The target is the DNA endonuclease I-HmuI.

Target sequence: MRWKAIAGFDYYEISDSGKVRSIRHKVTCKNGFVKTVPEKYLRPALGRNGYLVVSLWQEGRQSMRYLHRLIAEAFIENPWHLPVINHKNGDKTDNHVTNLEWTTYSGNNRHAYRTGLKKKPVKLGPEEVALIRSSSETEIELSKRFGVCTATIRAVKNHRFAYAKEAQ

Starting minibinder: SISEKILRFVRWLIANTGLFGSDHEDEVYDELAMVFAGVDELDEEALLARKDVSEFQKELLSDFFDYYRENLR

Predicted complex (target, then binder):
Amino acid sequence: MRWKAIAGFDYYEISDSGKVRSIRHKVTCKNGFVKTVPEKYLRPALGRNGYLVVSLWQEGRQSMRYLHRLIAEAFIENPWHLPVINHKNGDKTDNHVTNLEWTTYSGNNRHAYRTGLKKKPVKLGPEEVALIRSSSETEIELSKRFGVCTATIRAVKNHRFAYAKEAQ
Amino acid sequence: SISEKILRFVRWLIANTGLFGSDHEDEVYDELAMVFAGVDELDEEALLARKDVSEFQKELLSDFFDYYRENLR
Repeated sequence: MRWKAIAGFDYYEISDSGKVRSIRHKVTCKNGFVKTVPEKYLRPALGRNGYLVVSLWQEGRQSMRYLHRLIAEAFIENPWHLPVINHKNGDKTDNHVTNLEWTTYSGNNRHAYRTGLKKKPVKLGPEEVALIRSSSETEIELSKRFGVCTATIRAVKNHRFAYAKEAQ
Repeated sequence: SISEKILRFVRWLIANTGLFGSDHEDEVYDELAMVFAGVDELDEEALLARKDVSEFQKELLSDFFDYYRENLR
């Protein structure tokens, strides 16, 4: 079982098996006393649509977070910046890292992904992005040419989601 | 209301980007709505500077504010 710090939440760790804990730490009270806050394992709550959520604190603010997204962001590389996490066995409460995968929900890309193109991420590369951004072709023509929906063409042209970071 | 604005934006994302399906509406809505929880004013720079806002949430926030700047003006 591996533990990693949760980005943005100084006193919390997440495991690759789906456990979340606050770590032992010290706080200075308003009266100047220092107290030790003990380690505590969190009990995830069932959120809507059957996903598990946890409540995390940072700088006096409470935030609810989806457990599957925290785990995937911590333990599963996402070089293509895919926006969606899939539970492979269909159990939305099984957040073990081996049951999670990054994916996309484009109709064309989703179909190709299922029919054997899964070995290669369905993401437009830098050359394809440059061609789309310099083209006078319509979104429909580009959609057909590159095999993606018109919304993906707009995301490329507007530097959104997976296409915001091509300059890296 | 902010909730109605978020929902309209998320539905626009689903219809226009191909990055999300209708079965992701609630998750994408919640990721954005969770950033606004307990917030008194909608200051884009302040929200994007928060340590407890994820990269995904920052992308949604930026698109949310762009959407309303472009579609309300």

All structures and mutation effects here come from computer predictions, not measurements.

## Design 1: Met34 to Glu

Binder Met34, in helix 2, rests against target Met64 and Tyr66. What happens when it becomes Glu?

Result: Predicted affinity falls sharply, and no reliable binding arrangement emerges. A charged group probably suits these largely nonpolar neighbours poorly.

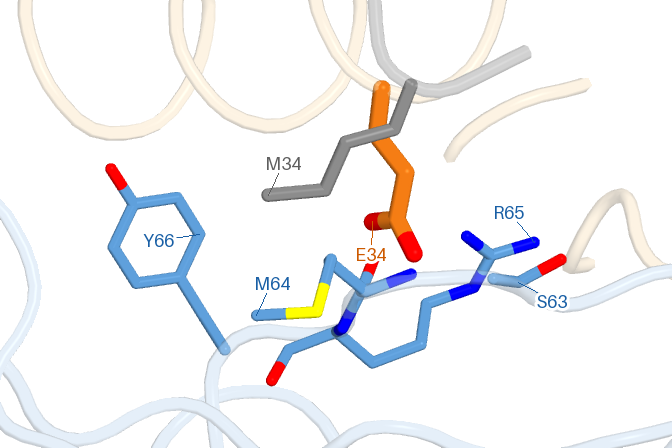
Met34 to Glu, with the old side chain gray, the new one orange, and target Ser63, Met64, Arg65 and Tyr66 blue. The close-ups each come from a single predicted structure, whose polar contacts are dashed; the text follows the consensus of the predictions, so the two can differ.

## Design 2: Phe56 to Gln

In helix 4, binder Phe56 lies against target Arg69. Can polar Gln take its place?

Result: The mutation is predicted to be very damaging, leaving the binder's placement uncertain. Aromatic rings stack well against arginine, which Gln may fail to mimic.

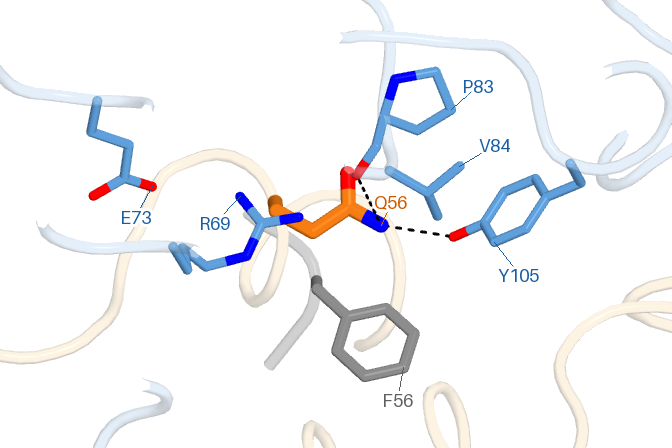
Phe56 to Gln, near target Arg69 and Pro83.

## Design 3: Asp52 to His

Binder loop residue Asp52 touches target Phe9 and Gln58, and hydrogen bonds to Ser63 and, through a backbone contact, Arg65. How does His fare?

Result: The modelled interaction gets much weaker, with no dependable docking. The bulkier ring may disrupt those hydrogen bonds.

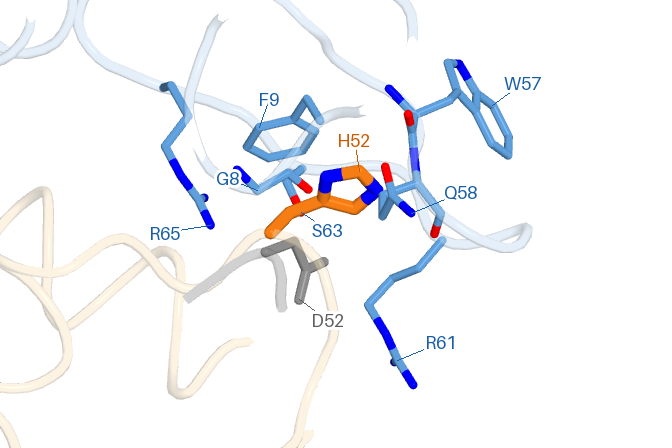
Asp52 to His, among target Phe9, Gln58, Ser63 and Arg65.

## Design 4: Leu19 to Ile

From another loop, binder Leu19 touches target Phe161. What does its isomer Ile do?

Result: The swap is predicted to be tolerated, with no real change, so the start remains the running best. Ile keeps target Phe161 and adds Pro83 and Ala162, without evident benefit.

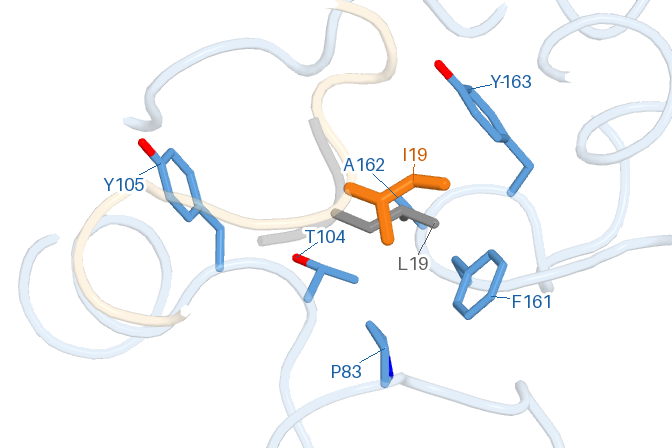
Leu19 to Ile, beside target Pro83, Phe161 and Ala162.

## Design 5: Leu13 to Phe

Binder Leu13, in helix 1, makes no consistent target contact. Does changing it to Phe matter?

Result: Predicted affinity rises, making this the running best. Phe13 also lacks a steady contact, but the binder shifts. Its Phe20 trades target Val84 for Tyr105, its Asp30 hydrogen bonds to target Asn49, and its Glu31 meets target Tyr66, while its Asp26 loses packing. The benefit seems indirect, perhaps from repacking within the binder.

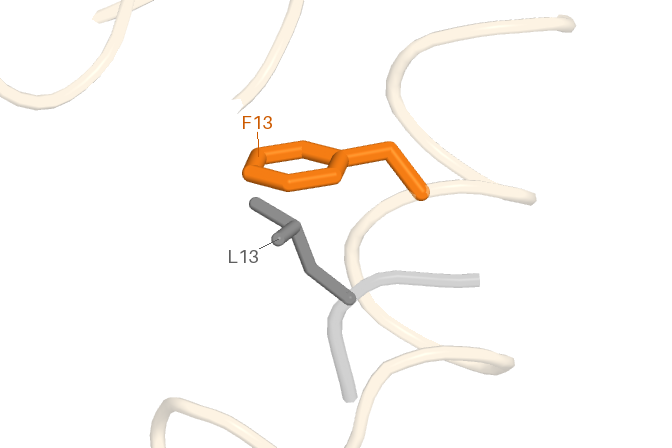
Leu13 to Phe, with no target residue close enough to draw.

## Design 6: Leu19 to Phe

With Phe13 carried forward, binder Leu19 now touches target Thr150. What if it too becomes Phe?

Result: The modelled interaction weakens. The ring only grazes target Tyr105 and Ser143, suggesting it fits less well than a branched aliphatic chain.

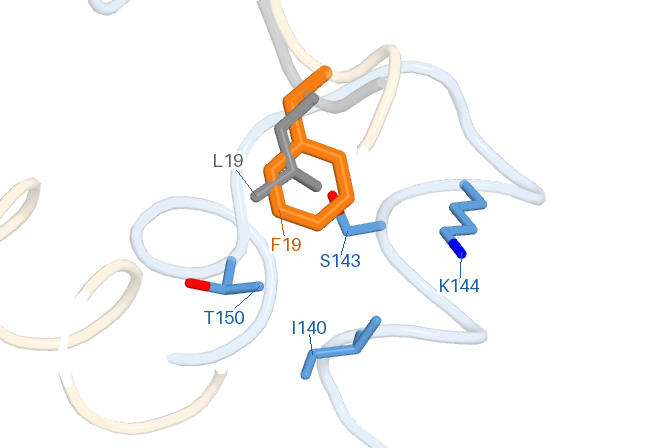
Leu19 to Phe, near target Ser143 and Thr150.

## Design 7: Asp63 to Ala

Binder Asp63, in helix 4, hydrogen bonds to target Thr150 and pairs with Arg154, but sits near the like-charged Glu139. What does trimming it to Ala do?

Result: Predicted affinity drops. The binder shifts and Ala finds no steady partner, so the lost polar contacts probably outweigh any relief from repulsion.

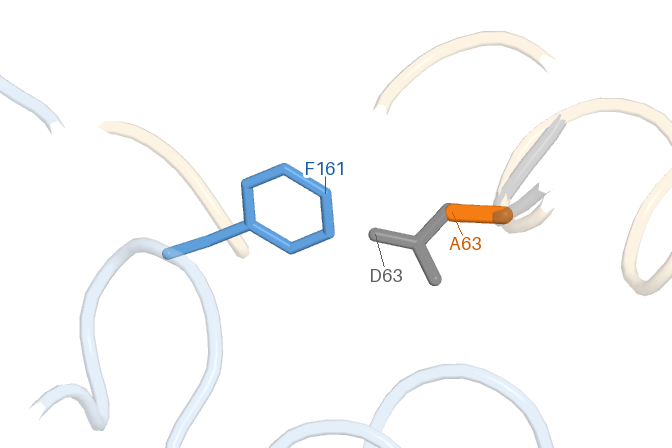
Asp63 to Ala, with target Phe161.

## Design 8: Phe56 to Ser

Binder Phe56 now contacts both Arg69 and Pro83 on the target. How does small, polar Ser compare?

Result: The modelled interaction becomes far weaker, and no convincing complex forms. Ser is presumably too small to cover that surface.

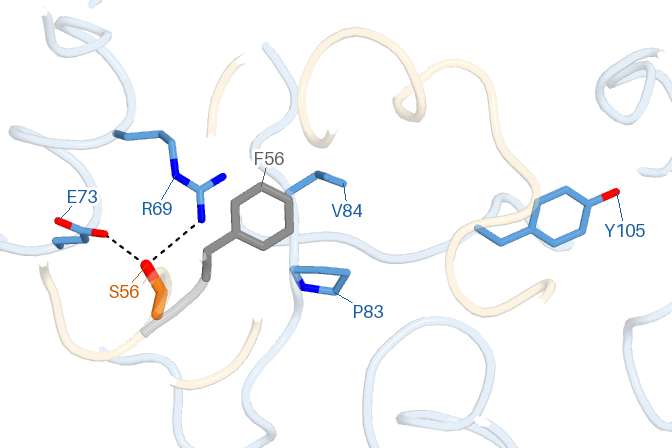
Phe56 to Ser, beside target Arg69 and Pro83.

## Design 9: Ala37 to Pro

Binder Ala37, in a loop, just brushes target Arg61. What is the effect of Pro here?

Result: It is predicted to be damaging. The Arg61 contact stays marginal while the binder moves, possibly because proline constrains the loop; the contacts offer no clear explanation.

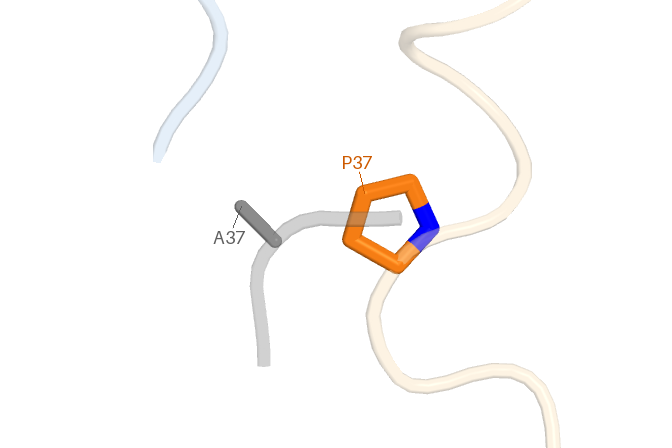
Ala37 to Pro, with no target residue within drawing range.

## Design 10: Phe56 to Arg

Can long, positively charged Arg replace binder Phe56 against target Arg69 and Pro83?

Result: Predicted affinity falls steeply, with no trustworthy placement. Losing the ring is again the likely cause, and repulsion from target Arg69 may add to it.

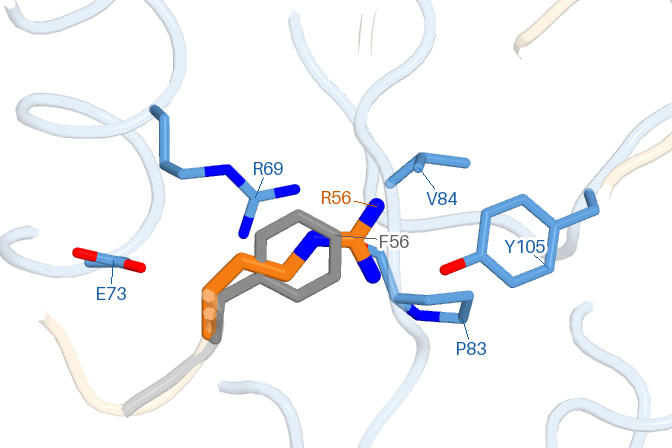
Phe56 to Arg, near target Arg69, Glu73 and Pro83.

## Design 11: Asp26 to Glu

In helix 2, binder Asp26 only skims target Arg48 and Asn49. What does the longer Glu bring?

Result: The modelled interaction gets weaker. Glu forms a salt bridge with target Arg48, but binder Glu27 stops packing against target Tyr66, perhaps costing more than the bridge earns.

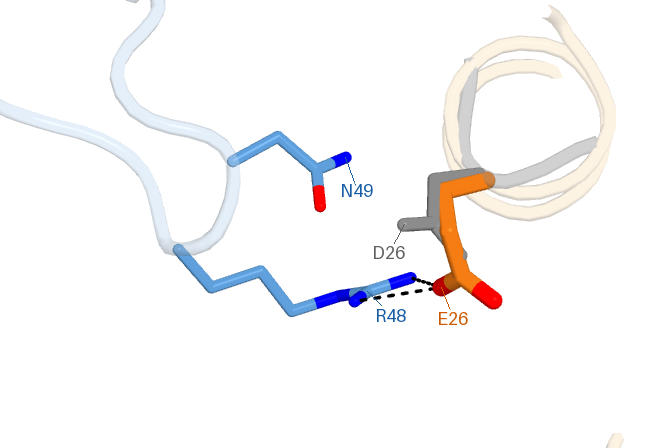
Asp26 to Glu, beside target Arg48 and Asn49.

## Design 12: His24 to Phe

Binder loop residue His24 nestles against target Val84 and Tyr105. How does the nonpolar ring of Phe do?

Result: Predicted affinity declines. Phe keeps both partners as the binder shifts, so the contacts leave this loss unexplained.

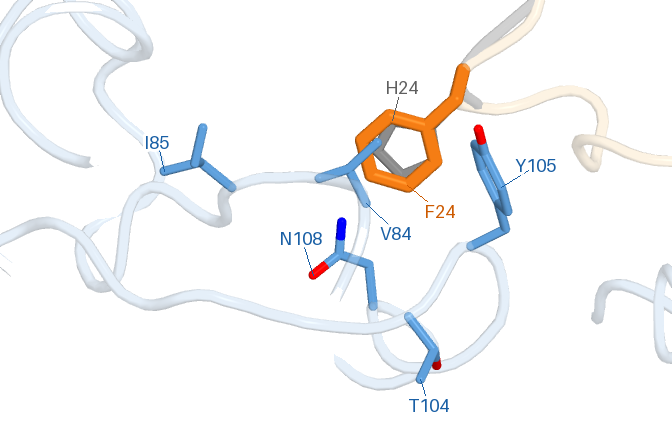
His24 to Phe, with target Val84 and Tyr105.

## Design 13: Val28 to Phe

Binder Val28, in helix 2, hardly reaches target Tyr105. What happens when it grows to Phe?

Result: The change is predicted to be severely damaging. Phe contacts target Pro83, Val84 and Tyr105, but the binder moves, its Phe56 losing target Pro83 and its Glu31 losing target Tyr66. The extra bulk may displace better packing.

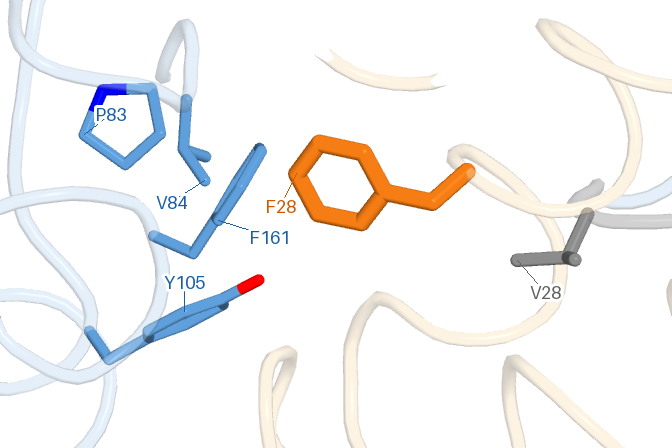
Val28 to Phe, among target Pro83, Val84 and Tyr105.

## Design 14: Ser22 to Met

Binder Ser22 sits in a loop without a regular target partner. What does Met do there?

Result: The modelled interaction loses strength, although Met reaches target Tyr113 and binder Leu19 and Phe20 gain target Phe161. These contacts do not account for the decline.

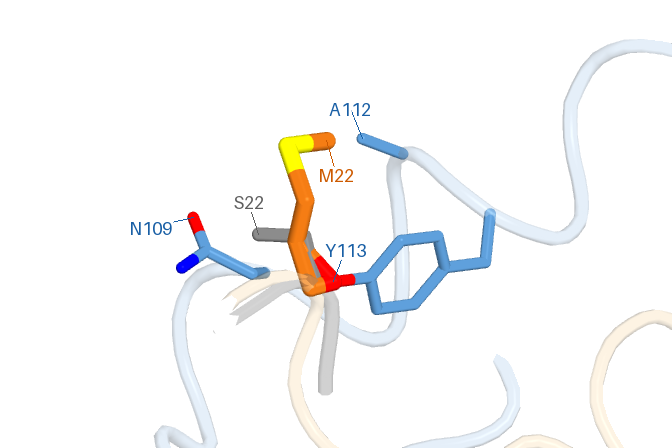
Ser22 to Met, near target Asn109, Ala112 and Tyr113.

## Design 15: Asp52 to Tyr

Binder Asp52 still touches target Phe9 and Gln58 and bonds to Ser63 and Arg65. Can Tyr fill this role?

Result: Predicted affinity plunges. Tyr lies against target Phe9, Gln58 and Arg61, but both hydrogen bonds vanish and the binder shifts. As with His, a ring seems a poor substitute for a compact carboxylate.

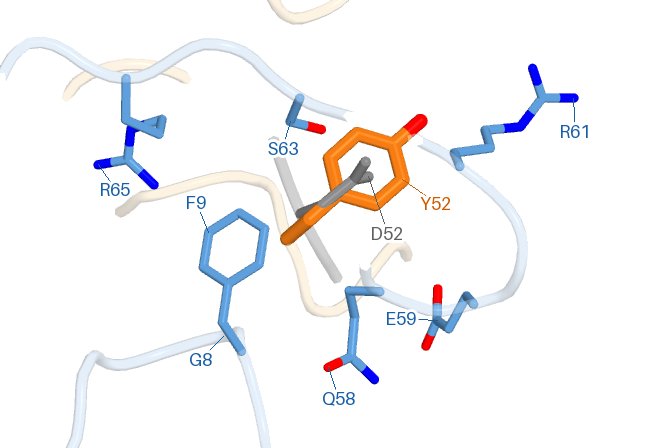
Asp52 to Tyr, among target Phe9, Gln58, Arg61 and Ser63.

## Design 16: Met34 to Trp

What if binder Met34, still against target Met64 and Tyr66, becomes the large aromatic Trp?

Result: The mutation is predicted to be advantageous and joins Phe13 in the running best. Trp keeps both partners and adds target Val53 and Arg65. The binder shifts, its Asp26 gaining a salt bridge to target Arg48 while its Asp30 loses target Asn49. Given the outcome with Glu, this patch appears to reward broad nonpolar coverage.

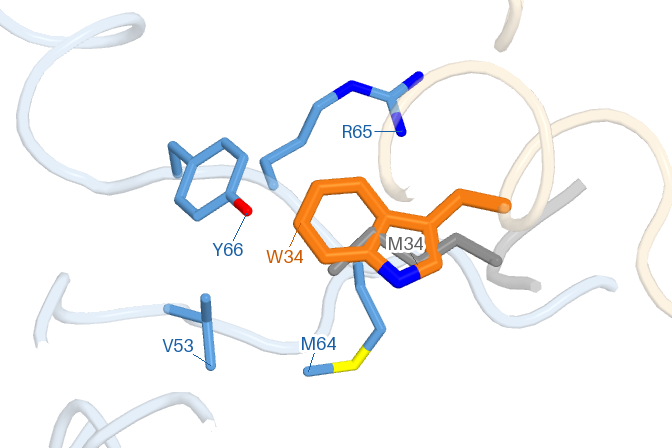
Met34 to Trp, with target Val53, Met64, Arg65 and Tyr66.

## Design 17: Leu60 to Tyr

Binder Leu60, in helix 4, leans on target Phe161. How does Tyr compare?

Result: The modelled interaction weakens greatly. Tyr keeps Phe161 and adds a hydrogen bond to target Tyr105, so the contacts give no obvious cause, though crowding is possible.

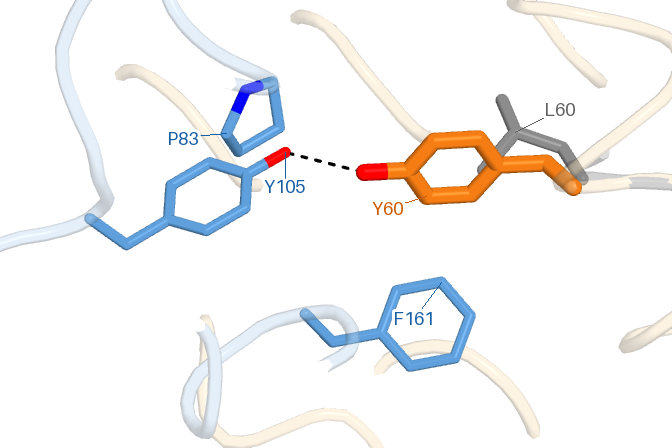
Leu60 to Tyr, beside target Pro83, Tyr105 and Phe161.

## What this target wants

The best design combines Leu13 to Phe with Met34 to Trp, and its modelled interaction is much stronger than the start's.

Final sequence: SISEKILRFVRWFIANTGLFGSDHEDEVYDELAWVFAGVDELDEEALLARKDVSEFQKELLSDFFDYYRENLR

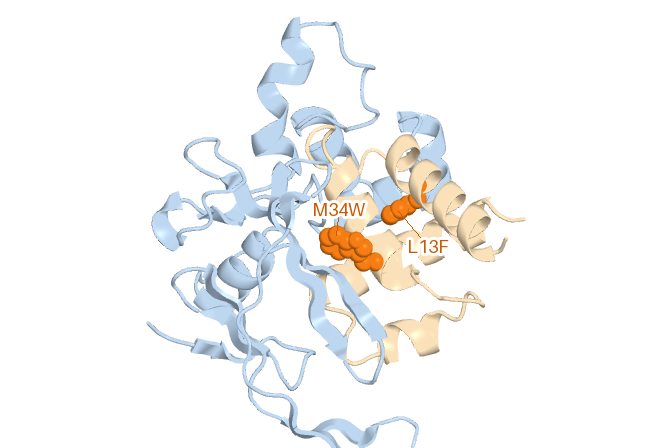
The final complex, with the target pale blue, the binder pale orange, and the mutated Phe13 and Trp34 as orange spheres.

The predictions favor a large hydrophobic side chain at binder position 34, covering target Val53, Met64 and Tyr66, and Phe at 56, against target Arg69 and Pro83. At binder position 52 they prefer Asp, which in the final model bonds to target Ser63 and Arg65 and pairs with Arg61. Binder Phe13 seems to help indirectly.

Around these, acidic binder residues meet basic ones: Asp26 and Asp30 pair with target Arg48, and Glu31 with target Arg69. Elsewhere on the binder, the models favor keeping Asp63, His24 and an aliphatic residue at 19.

They disfavor Glu at binder positions 26 and 34, polar replacements at 56, Pro at 37, Met at 22, and especially the rings tried at 28, 52 and 60. Extra contacts alone are a poor guide, since several mutations add them while predicted affinity falls.